# Nanobody mutations at the interface with a dirigent protein

The target was a dirigent protein from Lamiales.

Target sequence: MSNATNQSPKAVENWMENLKQSKPKVTKLHFYYHNSRNPEMNLSAVQVASAPVFSAQPPYFGVLTITDDPLTAGPEISSKRVGYAQGFYATSSLEEVSMLMGVTFVFTDGECNGSTLAVLGRNPIEERYRELPIVGGTGVFRLARGIVTLQTYFFNFTMALAIVEMNVVALHY

Starting nanobody: QLQLVESGGGLVQAGGSMRLSCAASRNDDILTLGWHRQAPGKQRELVAKIWIFGTFYADSVKGRFTISRDNTKNTVYLQMNSLKVEDTAVYYCAAFDIVEGKTYWGQGTQVTVSS

Predicted structure:
């Protein structure tokens, strides 16, 4: 059953009016993000733009990729699907391997089904742990703020596949 | 654990060519592979690397050195052309494991360029 929150303007206004009586809560989520640019391996991402003078030479600045990356409960792509991360990432540093990553987590399972978390931040992929801010949400995550911690679980250059373990701490109502 | 084994170094006359090889014991989780060098009395410097978005070359070797990768053999190569006496150094293979957040180094191979 879908747990979608009523998104009509009147329902939103009523929800906001009731915030004085709402207690904040913290939701923790844990899942694996699968980014594949390989047509033979559950393709989920496609490069849509590049700046050839930069992208063909170090530091390869200016490459833009659009993603619809599955989120799963375990590291295997075949494990339980909990949602998708939809958006983009772009190489955005002239000096180092760093991406601006803008994705919406769209949840398709459990109590969060139909709700979203919005994430926009700098992803320095060579660091063991990377922190991206949660800048909002919809559904059960209205007015959410928080932190997503990213940790590369698996990477293979030839397969064009990365699996990233994600831990979410979301403050909301 | 990652093991890196360099080969191909030695003595060469200025203007000559030489190819270095670095065999890695695995390919998984390696974001970057590259070559550094350390000349006597100098600090180790990056020469070339291959990574997710392509290749990088130090200014001192651009146009003369080419890095390449054979993923079927887990091997990275450094083709060095138009060698100069200034290229004399111990050349080290390096690999960055993005999962561990750790750089692995080989033992090094001596390249000596004589005039």

All structures and binding outcomes described here were predicted by computation, not measured.

## The binder's CDR2 and CDR3 loops

The first candidate carried V99N in the binder's CDR3. The starting design had no reliable placement on the target, so V99 had no assignable partners. Predicted affinity fell. The polar asparagine left the placement just as uncertain, offering no structural explanation, and the start remained the current lead.

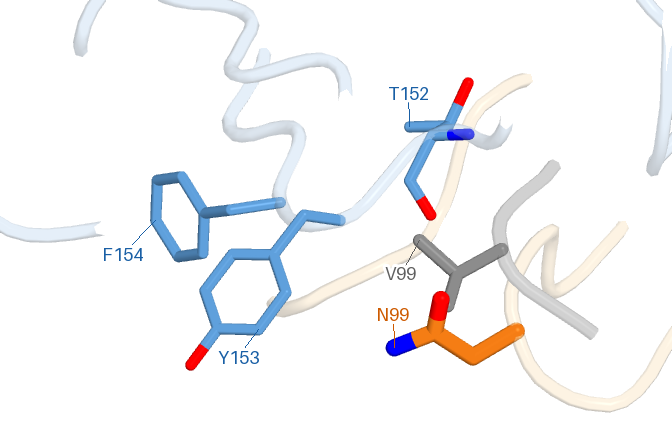
V99N near target T152, Y153 and F154, with the old side chain in gray, the new one in orange and target residues in blue. In every panel, a dashed line is a polar contact in that particular model; the text counts only contacts that most of the models share.

W51F+I98H changed a CDR2 tryptophan and a CDR3 isoleucine, neither with known partners. This candidate underperformed in silico and was dropped. Its binding mode was also unresolved, and the cost could not be divided between the smaller ring at 51 and the more polar residue at 98.

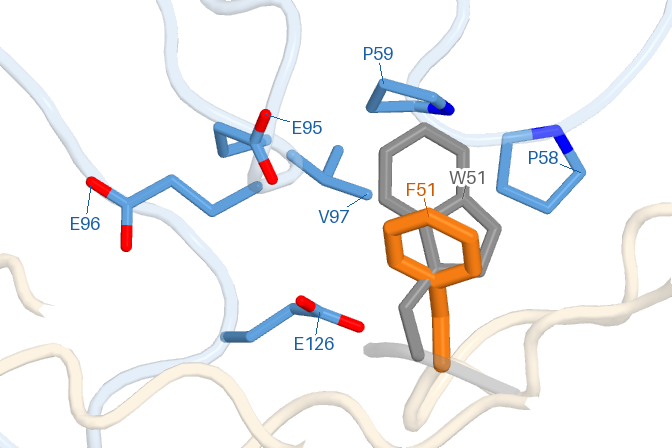
W51F, with the old binder laid onto the new pose, near target P59, V97 and E126.

G54W+T55Y put large aromatics in place of two small CDR2 residues whose contacts were likewise unknown. Predicted affinity was lower. The added bulk may have been hard to accommodate, but there was no dependable geometry to confirm this.

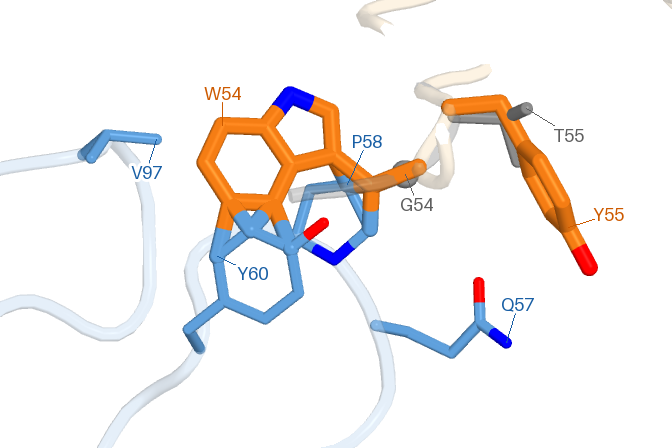
G54W+T55Y, with the old binder laid onto the new pose, near target Q57, P58, Y60 and V97.

F56M exchanged a CDR2 ring, as yet without defined partners, for a flexible hydrophobic chain. Predicted affinity was essentially unchanged. The binder still found no settled position, and F56 was retained.

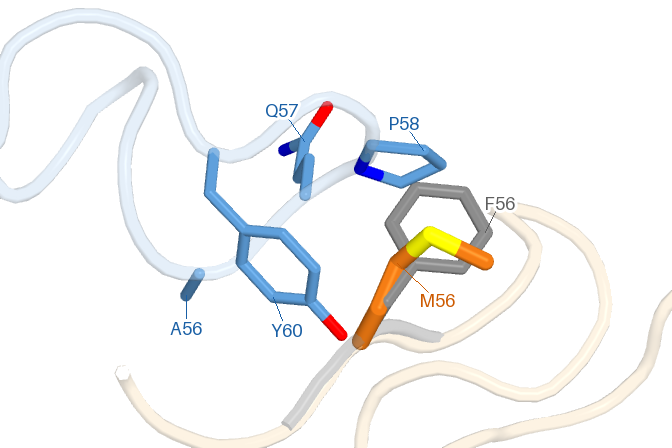
F56M, with the old binder laid onto the new pose, near target Q57, P58 and Y60.

I98L kept the size of the unplaced CDR3 isoleucine but moved its branch point away from the backbone. The mutation was computed to be unfavorable. Contacts remained uncertain, though a difference between isomers suggested that shape mattered here. The start was still the current lead.

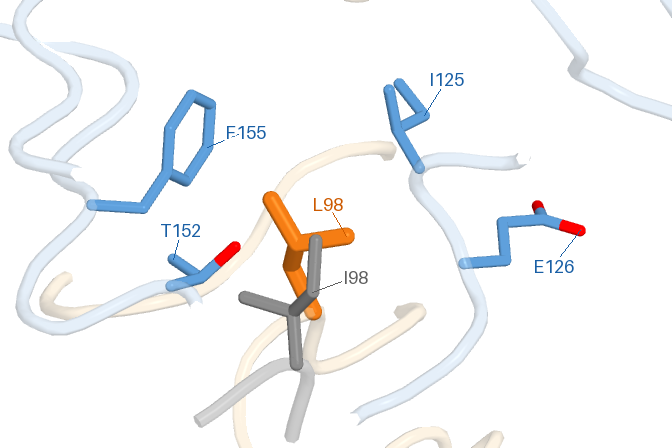
I98L near target I125, E126, T152 and F155.

## Around target E126 and the T152–N156 strand

N27S+F96R shortened a polar CDR1 residue and replaced a CDR3 ring with a positively charged side chain. Neither original residue had contacts that could be trusted. Predicted affinity rose sharply, and this candidate became the current lead.

The binder now took up a well-defined position. Its S27 hydrogen-bonded to target N156, while its R96 lay against target E126 and hydrogen-bonded to that residue's backbone. Arginine's reach, hydrogen-bond donors and charge plausibly suited this acidic loop, but neither mutation was tried alone, so the credit belonged to the pair.

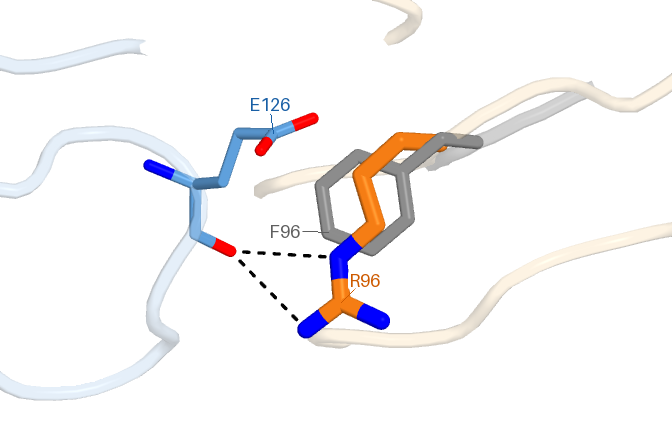
F96R beside target E126.

I98V removed one carbon from a binder side chain that rested against target E126, T152 and F155. It outperformed the current lead in silico and was carried forward. V98 kept the contacts with E126 and T152 but lost F155. Taken with the leucine result, this suggested a preference for a compact residue branched near the backbone, although the contacts alone did not explain the gain.

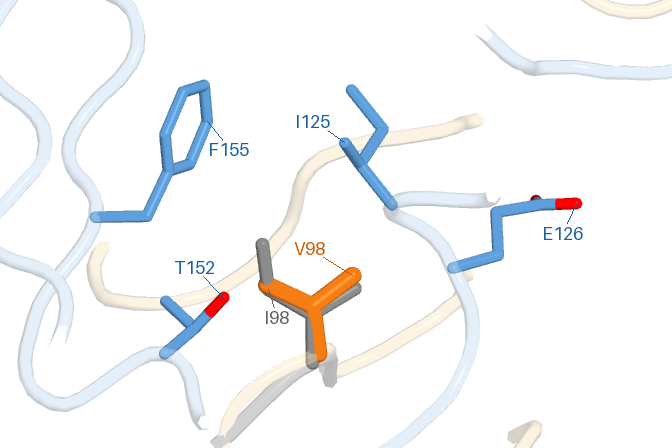
I98V among target I125, E126, T152 and F155.

G54V+G101W replaced two binder glycines: G54 in CDR2 grazed target P59 and Y60, and G101 in CDR3 grazed target R128. Predicted affinity was far lower, and the pair was discarded. The binder no longer had a reliable placement. Glycine allows tight approaches and unusual backbone angles, and either mutation could have taken these away.

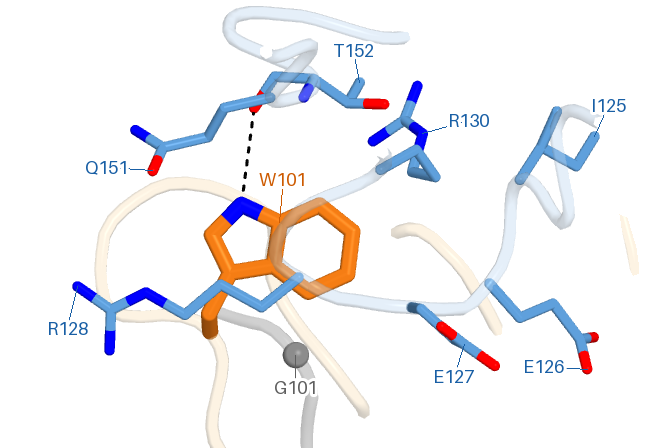
G101W near target E126, E127, R128 and R130.

T32G removed the CDR1 side chain that hydrogen-bonded to target E126. This candidate underperformed badly in silico, so T32 stayed. The binding mode again became uncertain. Loss of the hydroxyl probably removed an anchor, and glycine may also have loosened the loop.

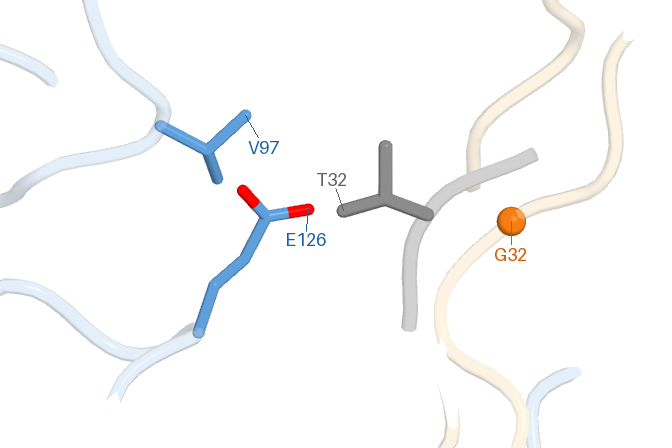
T32G near target V97 and E126.

D29G removed another CDR1 side chain. Binder D29 hydrogen-bonded to the backbone of target F155 through both its side chain and its own backbone. Predicted affinity was higher, making this the current lead.

G29 preserved the backbone-to-backbone bond. In CDR3, V98 gained contact with target F155, and V99 shifted from target T152 to Y153 and F154, while framework N71 lost a backbone hydrogen bond to target T158. Glycine may have let the binder settle more closely against the strand's aromatic residues, outweighing the lost hydrogen bonds.

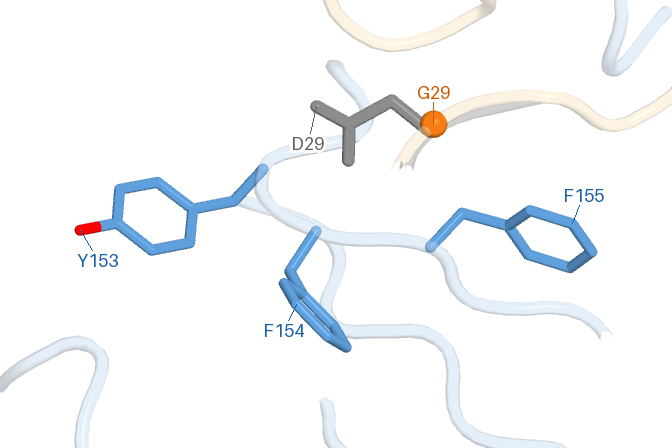
D29G beside target Y153, F154 and F155.

## The hydrophobic surface around target V97 and F155

W51Y altered the CDR2 tryptophan that nestled against target T91, V97, M99 and I125. The mutation was computed to be unfavorable and was not kept. Of those partners, Y51 held only V97. Binder L31 and I52 picked up target E126 and R37, respectively, but binder T55 and V98 lost target P59 and F155. A single ring probably could not cover this largely nonpolar patch as the broad indole had.

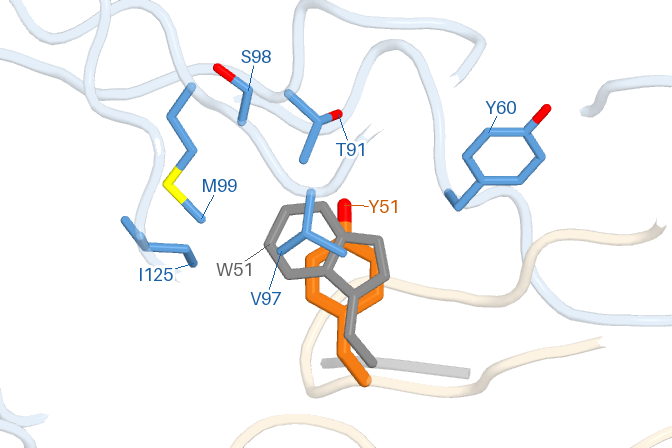
W51Y among target T91, V97, M99 and I125.

I52W enlarged the neighboring binder residue, which leaned on target F155 and F157. Predicted affinity fell. W52 kept F157 and reached target R37 and A160, but it left F155, and binder I50 came away from target P59. The larger side chain seemed to reach new surface at the expense of a closer fit, and isoleucine was retained.

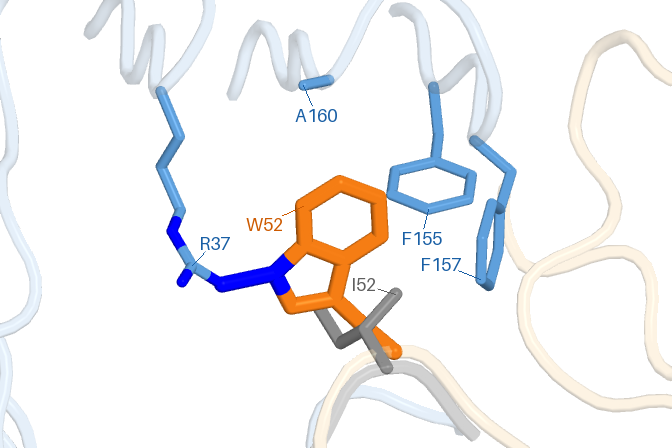
I52W among target R37, F155, F157 and A160.

F56N placed a small amide where the binder's ring lay along target L94, E95, E96 and V97. It underperformed the current lead in silico. N56 touched target Y60 and hydrogen-bonded to the backbone of target E95. Meanwhile, binder K49 lost its salt bridge to target E126, and binder I50 and T55 left target P59. The new bond apparently did not repay these losses. Methionine's earlier neutral result fitted a need for nonpolar bulk, though it came from a binder with no settled position.

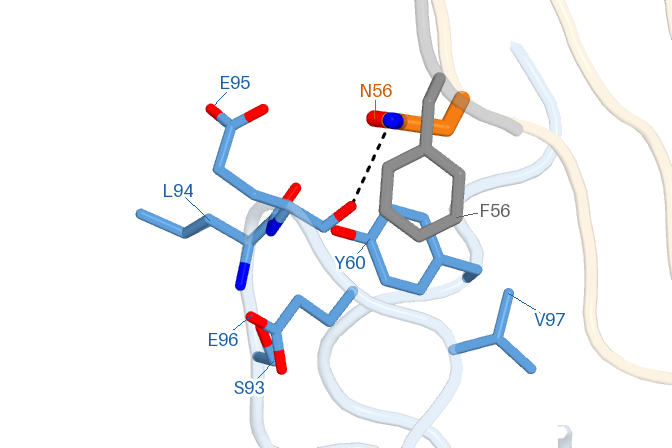
F56N near target Y60, L94, E95, E96 and V97.

T32F substituted an aromatic ring for the binder threonine that hydrogen-bonded to target E126. Predicted affinity fell steeply. F32 pressed against target V97 and E126, and binder L31 also met E126, but the hydrogen bond and the binder's K49 salt bridge were gone. Binder I50 and F53 also lost target P59 and T91, respectively. Since both glycine and phenylalanine were costly, the likely requirement was a small polar partner for the target's carboxylate.

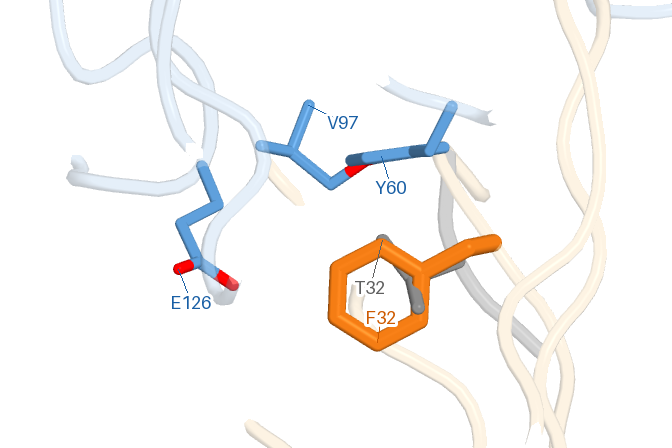
T32F near target Y60, V97 and E126.

## The target loops bearing Y60 and R128

G54V, now on its own, added a branched side chain where the binder's glycine brushed target P59 and Y60. It was computed to be strongly unfavorable. V54 made only glancing contact with target P59, Y60, V63 and T91. Binder L31 and T32 gained some packing, but I50, I52 and F53 lost target P59, F155 and R37, respectively. Valine probably distorted CDR2, which could have sufficed to explain the earlier G54V+G101W result.

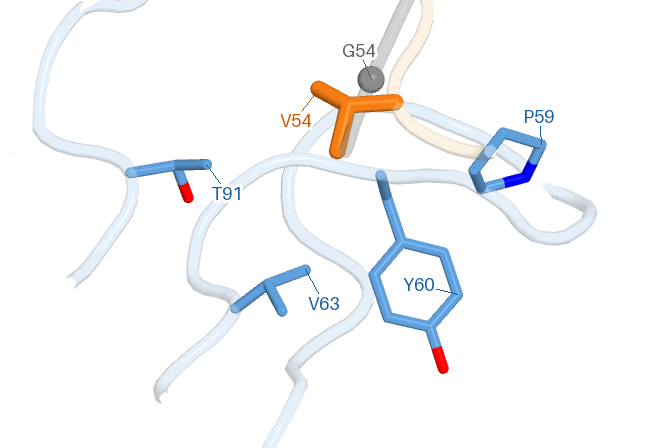
G54V near target P59, Y60, V63 and T91.

G54R put a long, charged side chain at the same lightly touching position. Predicted affinity was much lower than for the current lead. R54 reached target F61 and hydrogen-bonded to the backbone of target L94. Binder T32 gained target V97, while binder V98 lost target F155. With such different replacements both costly, the loop likely depended on glycine's small size or backbone freedom.

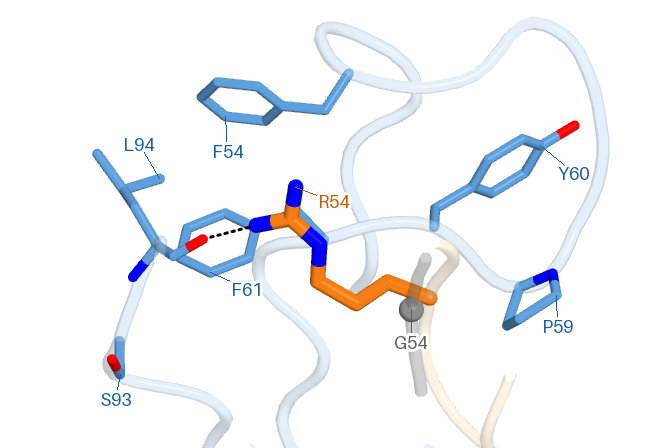
G54R near target P59, Y60, F61 and L94.

W51Y+E100Y changed both the tryptophan covering target T91, V97, M99 and I125 and a CDR3 glutamate that skimmed target R128. The candidate underperformed in silico by a wide margin. Y51 hydrogen-bonded to the backbone of target Y60 but kept only V97 from the patch, and Y100 hardly met R128. Binder L31 gained target E126, whereas binder I50 and T55 lost target P59 and binder V98 lost target F155. Because W51Y alone had cost less, E100Y probably added to the penalty, perhaps by removing a negative charge near R128.

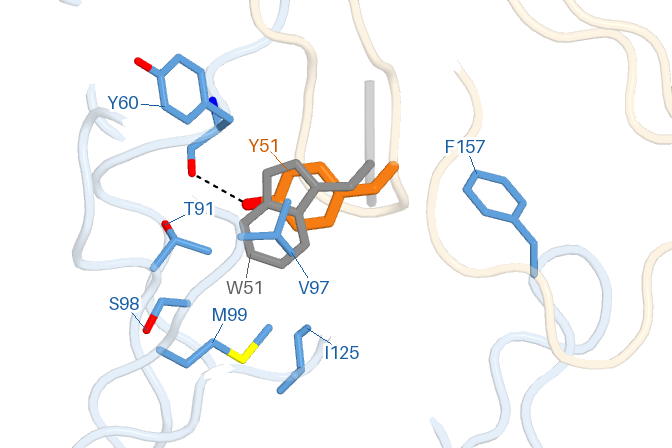
W51Y near target Y60, T91, V97, M99 and I125.

## The whole interface

The best design overall carried N27S+D29G+F96R+I98V. Its predicted affinity was far higher than that of the start, and its modelled interface was well defined.

Final nanobody: QLQLVESGGGLVQAGGSMRLSCAASRSDGILTLGWHRQAPGKQRELVAKIWIFGTFYADSVKGRFTISRDNTKNTVYLQMNSLKVEDTAVYYCAARDVVEGKTYWGQGTQVTVSS

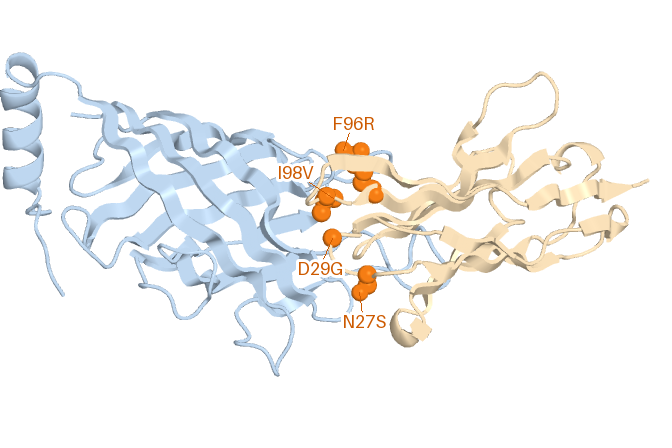
The final complex, with the target in pale blue, the binder in pale orange and side chains that differ from the start as orange spheres.

The predictions favored a hydrophobic CDR2 at the heart of the interface. This meant a broad tryptophan at 51 over target T91, V97, M99 and I125, a modest isoleucine at 52 against target F155 and F157, and nonpolar bulk at 56 along the target's L94–V97 loop. Binder F53, never varied, lay against target R37, V63, Y89, T91 and M99.

Around target E126, they favored polar partners: the binder's T32 hydroxyl, K49 salt bridge and R96 hydrogen bond to the target backbone. Along the target's T152–N156 strand, they favored compact binder residues, with S27 and D28 bonding to N156, G29 pairing with the F155 backbone, and V98 and V99 meeting the aromatic side chains.

The predictions argued against replacing binder G54, removing the hydroxyl at 32, shrinking W51, enlarging I52 or putting a small polar residue at 56, and probably against an aromatic in place of E100. New contacts seldom raised predicted affinity when they came at the expense of CDR2 packing or the polar bonds to target E126.